Q: The target is a SPOR domain-containing protein from Candidatus Woesearchaeota.

Target sequence: MTGLEKIVKGEFFIRFDEGMLKEEQARELLESAGIEIIYHYITGVYQVKVPEKDYDSAFSKLEEMKEKKYIKSIEPVYRTNAF

Starting nanobody, numbered sequentially along the chain: QVKLEESGGGLVQAGGSLRLSCAASGSILSFNLIGWFRQAPGKEREFVADIFVGTGRTYYADSVKGRFTIYRDNYKNTVYLQMNSLKPEDTAVYYCNAFSVGGVLDYWGQGTQVTVSS

This is the structural model for those sequences.
Amino acid sequence: MTGLEKIVKGEFFIRFDEGMLKEEQARELLESAGIEIIYHYITGVYQVKVPEKDYDSAFSKLEEMKEKKYIKSIEPVYRTNAF
Amino acid sequence: QVKLEESGGGLVQAGGSLRLSCAASGSILSFNLIGWFRQAPGKEREFVADIFVGTGRTYYADSVKGRFTIYRDNYKNTVYLQMNSLKPEDTAVYYCNAFSVGGVLDYWGQGTQVTVSS
Repeated sequence: MTGLEKIVKGEFFIRFDEGMLKEEQARELLESAGIEIIYHYITGVYQVKVPEKDYDSAFSKLEEMKEKKYIKSIEPVYRTNAF
Repeated sequence: QVKLEESGGGLVQAGGSLRLSCAASGSILSFNLIGWFRQAPGKEREFVADIFVGTGRTYYADSVKGRFTIYRDNYKNTVYLQMNSLKPEDTAVYYCNAFSVGGVLDYWGQGTQVTVSS
């Protein structure tokens, strides 16, 4: 069974470099890219949703931020997981 | 209801090692992110490490990179924190934390004391 069947389409975990961006700046960058913040975890990770209609444009902005080292990681969100 | 139980803490000399365990029990749950935090007396709780359950990808605070390793045992519902090359600055109560999808449910263990003597 591949992992693709378990992935929540369009949702990602994003970890920003907190030394380069403060929380307010990280939120503004996501919002300006049209990316919805579902939850901000105490670990510093954001769970976000990239809307289907703007997916390519929004994902390209995430890739740009990662290349510039503002984003440390982008991880898929899985539908169900055992501990 | 879900319970998280940390174990494996104790007193150790600097340079030593400890392995902490976080065991989950109770109702079947869906988790995406499991982590370790620590809190020294008079300080704020700080992030140590986490693991994304779906991919297995791990992240570490800069202060512990190269010394600590977080990993899972899917069959035992247990997440471990292997702590090597311990320093007195690592002295703290260590807490296990787990999140359900969307952060609706946020579970914390009771904590386990780690004391590193010089």

All structures, and all verdicts on whether binding rises, falls or holds, are computed rather than measured.

State whether Asp50Trp with Val53Ser, in the nanobody's CDR2, is favourable or unfavourable for binding.

A: Unfavourable, by prediction. Asp50 forms a salt bridge with target Arg15, and Val53 rests against target Asn81. The variant cannot be placed reliably, but losing the charge pair is a plausible cause.

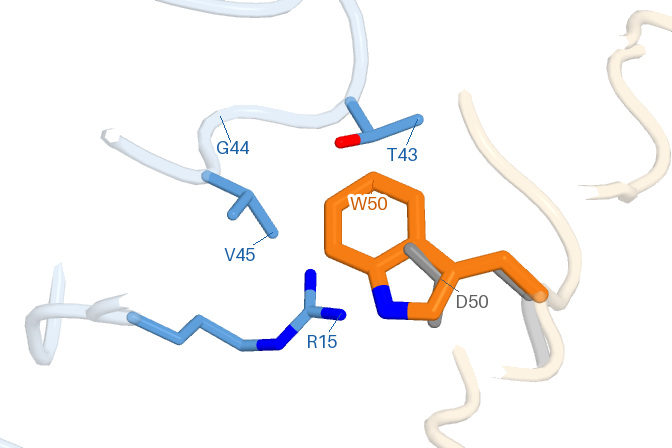
Asp50Trp overlaid on the earlier pose near target Arg15 and Thr43, with the old side chain gray, the new one orange and target residues blue. Only one of the repeated predictions is pictured each time, with dashes for its possible hydrogen bonds; some don't hold up in repeat predictions, and the text doesn't count them.

Q: Does Val53Asn with Thr55Trp compromise binding relative to the incumbent, still the starting design?

A: Yes, predicted binding suffers. The new CDR2 contacts are uncertain, but tryptophan lacks the hydroxyl of Thr55, which hydrogen-bonds to target Glu75, and may be too bulky beside target Pro76 and Tyr78.

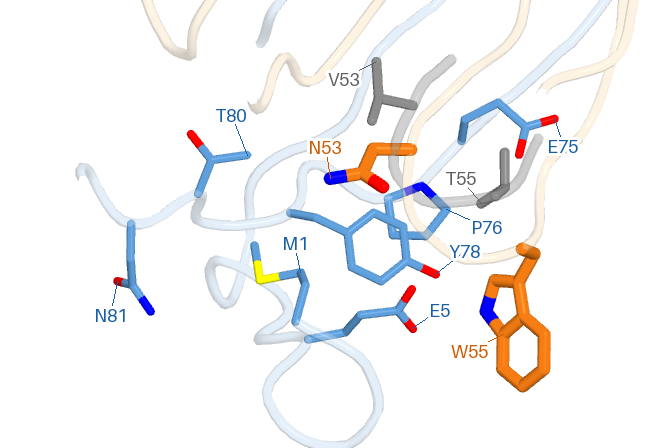
Thr55Trp and Val53Asn near target Glu75, Pro76, Tyr78 and Asn81.

Q: Tell me whether the Asn32His, Arg57His variant gains or loses affinity.

A: Neither; predicted affinity is about the same, so the incumbent stays. In CDR1, His32 keeps target Phe13 and reaches target Thr80, but drops the hydrogen bond to the target's Tyr78 backbone. In CDR2, His57 replaces a salt bridge to target Glu75 with a hydrogen bond.

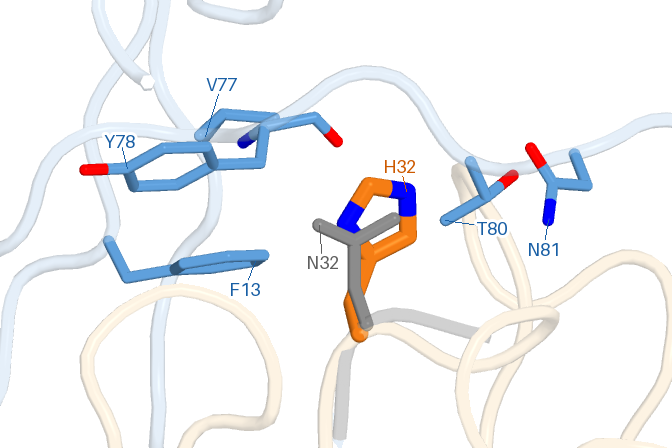
Asn32His near target Phe13, Tyr78 and Thr80.

Q: Might the Gly54Phe variant be expected to bind more poorly?

A: No; it should bind far better, and becomes the incumbent. This CDR2 glycine only grazes target Tyr78 and Asn81, whereas phenylalanine lies against target Tyr78 and Thr80. The ring probably buries enough surface to outweigh the packing lost elsewhere.

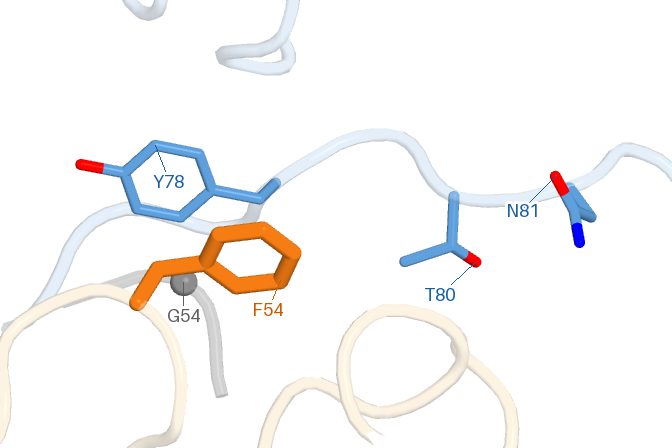
Gly54Phe beside target Tyr78, Thr80 and Asn81.

Q: Is Phe52Leu with Gly102Ile favourable or unfavourable?

A: Strongly unfavourable in the model. Leu52 in CDR2 keeps target Phe13 and Glu75 but loses target Val45. In CDR3, position 102 trades backbone hydrogen bonds to target Tyr41 and Gln47 for contact with target Phe83. The nanobody also shifts, and either mutation could be responsible.

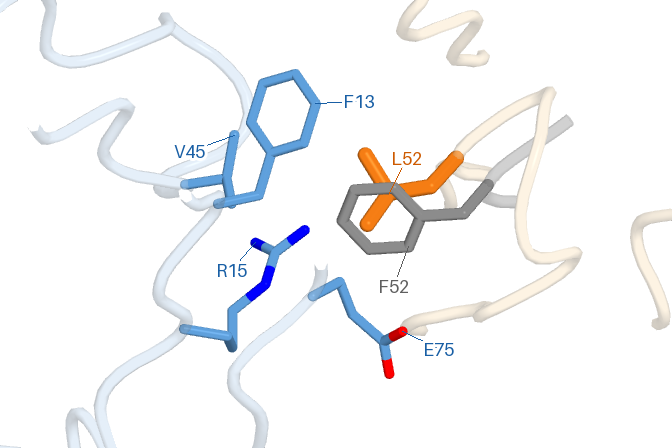
Phe52Leu among target Phe13, Val45 and Glu75.

Q: Does Arg57Leu with Gly103Thr compromise binding?

A: No, it is a predicted improvement, and both carry forward. Leu57 still touches target Glu75, without the salt bridge or the contact with target Ser73. In CDR3, Thr103 meets target Phe83 and Val104 gains target Tyr39, while backbone hydrogen bonds to target Tyr41 and Gln47 disappear. New packing may compensate, though neither mutation can be credited alone.

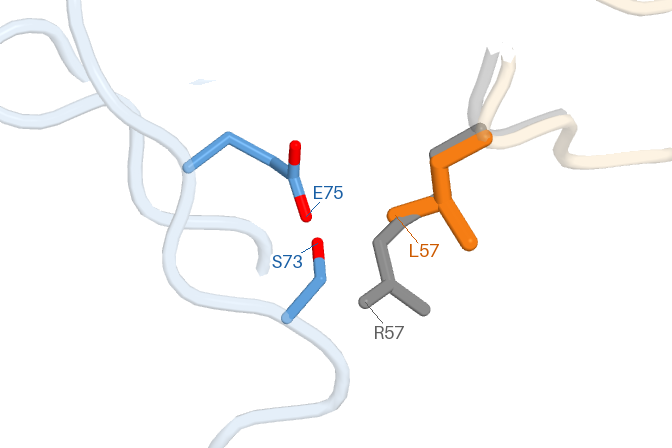
Arg57Leu beside target Ser73 and Glu75.

Q: Tell me whether Leu33Asn with Phe54Asp gains or loses affinity.

A: It loses a great deal of predicted affinity. Leu33 in CDR1 sits against target Thr43 and Val45, and Phe54 against target Tyr78 and Thr80. No dependable arrangement emerges for the variant; presumably small polar groups cannot replace that hydrophobic packing.

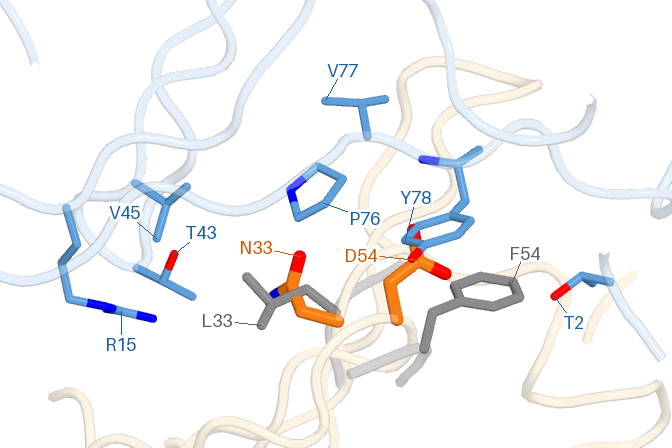
Phe54Asp and Leu33Asn overlaid on the earlier pose near target Thr43, Val45 and Tyr78.

Q: Might Leu33Arg with Ser100Thr be expected to bind more poorly?

A: Yes, much poorer binding is expected. Arg33 keeps target Thr43 but loses target Val45. In CDR3, Thr100 only brushes target Thr80, to which serine hydrogen-bonds. Both the lost bond and a charge at a nonpolar contact could contribute.

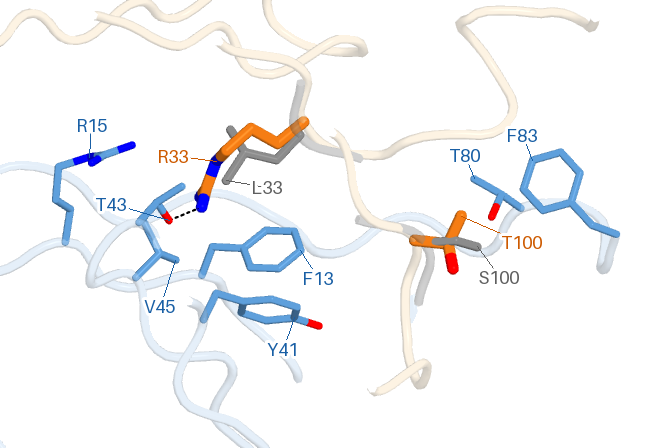
Leu33Arg and Ser100Thr near target Thr43, Val45 and Thr80.

Q: State whether Asp50Glu with Phe54Leu is favourable or unfavourable.

A: Very unfavourable, by prediction, with no trustworthy structure to explain it. The longer acid may fit target Arg15 poorly, or leucine may cover target Tyr78 and Thr80 less well than a ring.

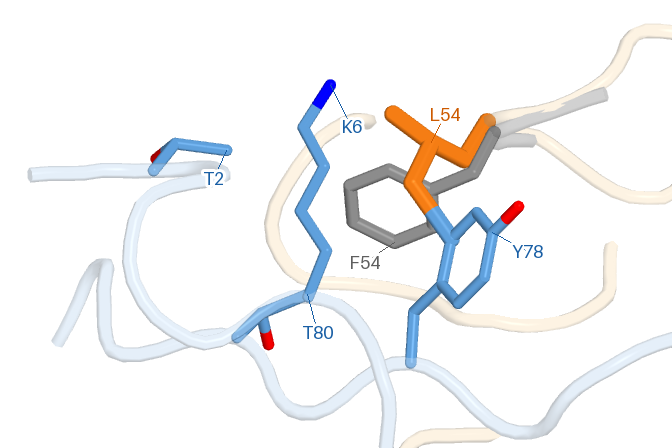
Phe54Leu near target Thr2, Tyr78 and Thr80.

Q: Does Tyr59Leu compromise binding relative to the incumbent?

A: Yes, modelled binding weakens. Tyr59 in CDR2 contacts target Arg15 and Lys72, while leucine reaches only the arginine. A broad ring seems better able to span those long side chains.

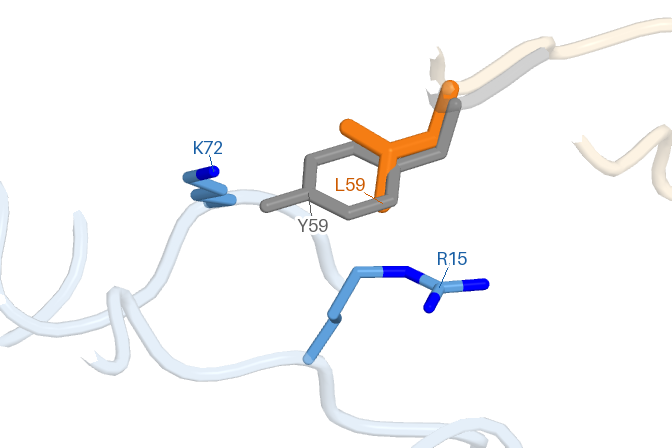
Tyr59Leu beside target Arg15 and Lys72.

Q: Does the Tyr59Trp, Val101Ala variant gain or lose affinity?

A: Neither; computed affinity is essentially unchanged, and the incumbent stays. Trp59 retains target Arg15 and Lys72, consistent with a preference for a ring. In CDR3, Ala101 loosens the contact with target Val77, while Phe99 gains target Val45, perhaps offsetting it.

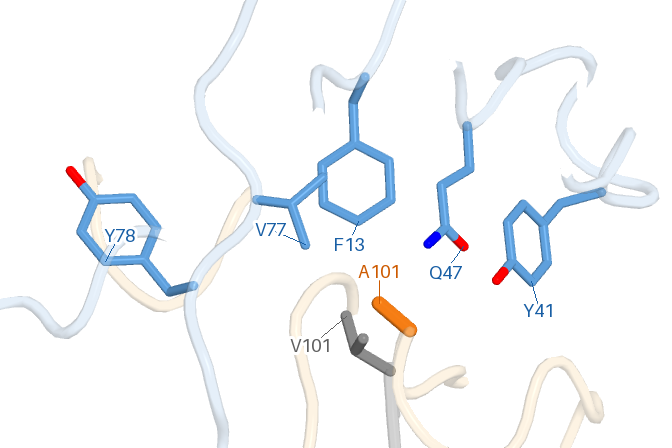
Val101Ala near target Phe13, Gln47 and Val77.

Q: Might the Phe54Ile variant bind more poorly?

A: Yes, poorer binding is expected. Isoleucine keeps target Tyr78 but loses target Thr80, suggesting that the ring's reach and flat shape matter beyond hydrophobicity.

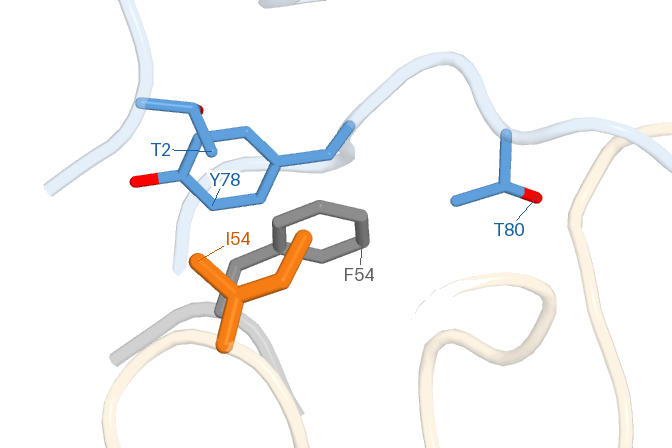
Phe54Ile beside target Tyr78 and Thr80.

Q: State whether Val101Leu is favourable or unfavourable.

A: Unfavourable, the prediction says. Both side chains meet target Val77, so the contacts do not explain the decline.

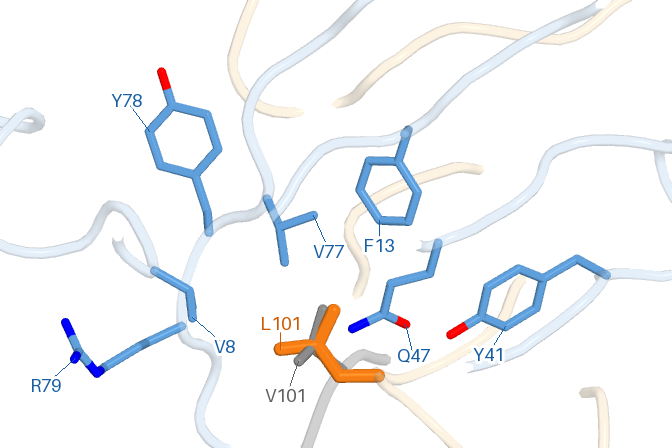
Val101Leu near target Phe13, Tyr41 and Val77.

Q: Does Leu33Asp with Ile34Val compromise binding?

A: Yes, severely in the model. The nanobody moves, and Asp33 leaves target Thr43 and Val45 for a salt bridge with target Lys68 and a hydrogen bond to target Tyr70. Binder Asp50 loses target Arg15. CDR1 position 34 has no consistent contact either way, making the new charge the likelier cause.

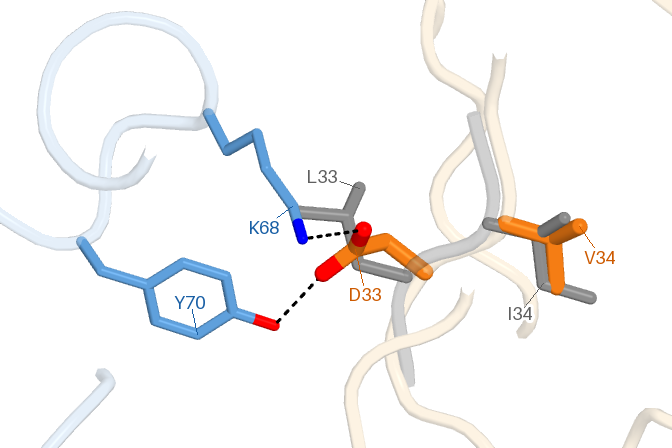
Leu33Asp and Ile34Val near target Lys68 and Tyr70, with the old binder overlaid on the new pose.

Q: Tell me whether Asp50Gly with Tyr59Gly gains or loses affinity.

A: It loses heavily, by prediction, and its placement is uncertain. Glycines remove the side chains that engage target Arg15 and Lys72, and may also loosen CDR2.

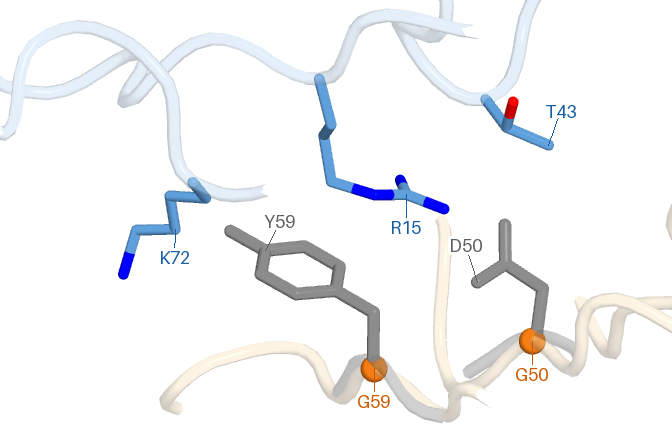
Tyr59Gly and Asp50Gly overlaid on the earlier pose near target Arg15 and Lys72.

Q: Might Phe52Asp with Thr55Gln be expected to bind more poorly?

A: Yes, far poorer binding is expected. Phe52 lies against target Phe13 and Glu75, and Thr55 hydrogen-bonds to that glutamate. The new contacts are unresolved, but aspartate would sacrifice aromatic packing and could repel target Glu75.

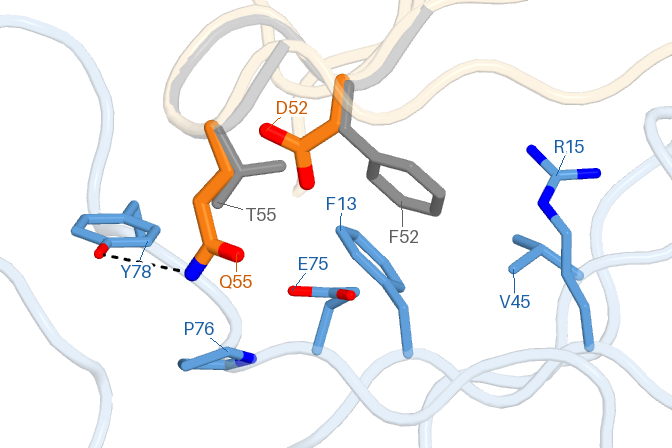
Thr55Gln and Phe52Asp near target Phe13, Val45 and Glu75.

Q: Is Phe31Trp with Gly102Asp favourable or unfavourable?

A: Favourable in the prediction, and both are kept. Either ring at CDR1 position 31 only skims target Thr80. Gly102 hardly reaches target Phe83, whereas Asp102 forms a salt bridge with target Arg79 and hydrogen-bonds to the target's Thr80 side chain and Thr80 and Asn81 backbone. That points to the aspartate, though no variant isolates it.

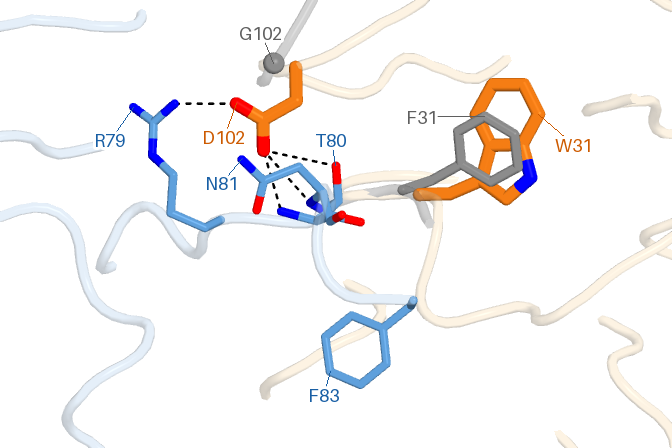
Gly102Asp and Phe31Trp near target Arg79, Thr80, Asn81 and Phe83.

Q: Which design is best overall?

A: The one carrying Phe31Trp, Gly54Phe, Arg57Leu, Gly102Asp and Gly103Thr. It is predicted to bind far better than the start, with a confidently modelled interface.

Final sequence: QVKLEESGGGLVQAGGSLRLSCAASGSILSWNLIGWFRQAPGKEREFVADIFVFTGLTYYADSVKGRFTIYRDNYKNTVYLQMNSLKPEDTAVYYCNAFSVDTVLDYWGQGTQVTVSS

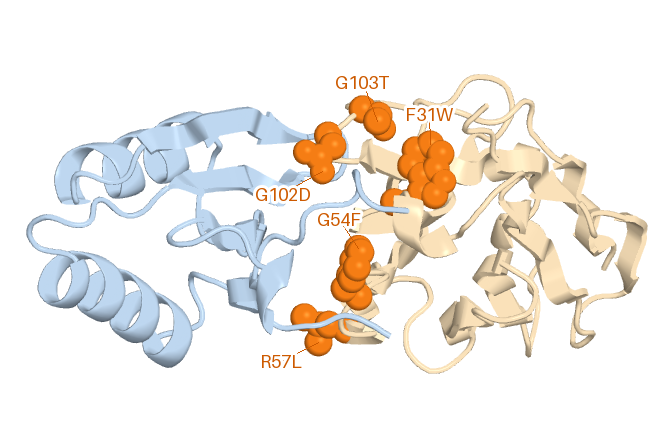
The whole final complex, with the target pale blue, the binder pale orange and side chains that differ from the start as orange spheres.

Q: What does this target want from a binder?

A: Most clearly, the predictions favour phenylalanine at binder position 54, against target Tyr78 and Thr80. They also favour a ring at 59 spanning target Arg15 and Lys72, and valine over leucine at 101, beside target Val77.

Paired mutations give less certain support to the other binder positions. The apparent hydrophobic anchors are Leu33 on target Thr43 and Phe52 on target Phe13 and Val45. The favoured polar groups are short: Asp50 for target Arg15, Asp102 for the target's Arg79 to Asn81 loop, and the Thr55 and Ser100 hydroxyls for target Glu75 and Thr80 respectively. A salt bridge from position 57 looks dispensable.

The predictions argue against polar or charged residues at 33, giving up the rings at 52, 54 or 59, and replacing Asp50. Even similar side chains can lower predicted affinity, so shape appears to matter alongside chemistry.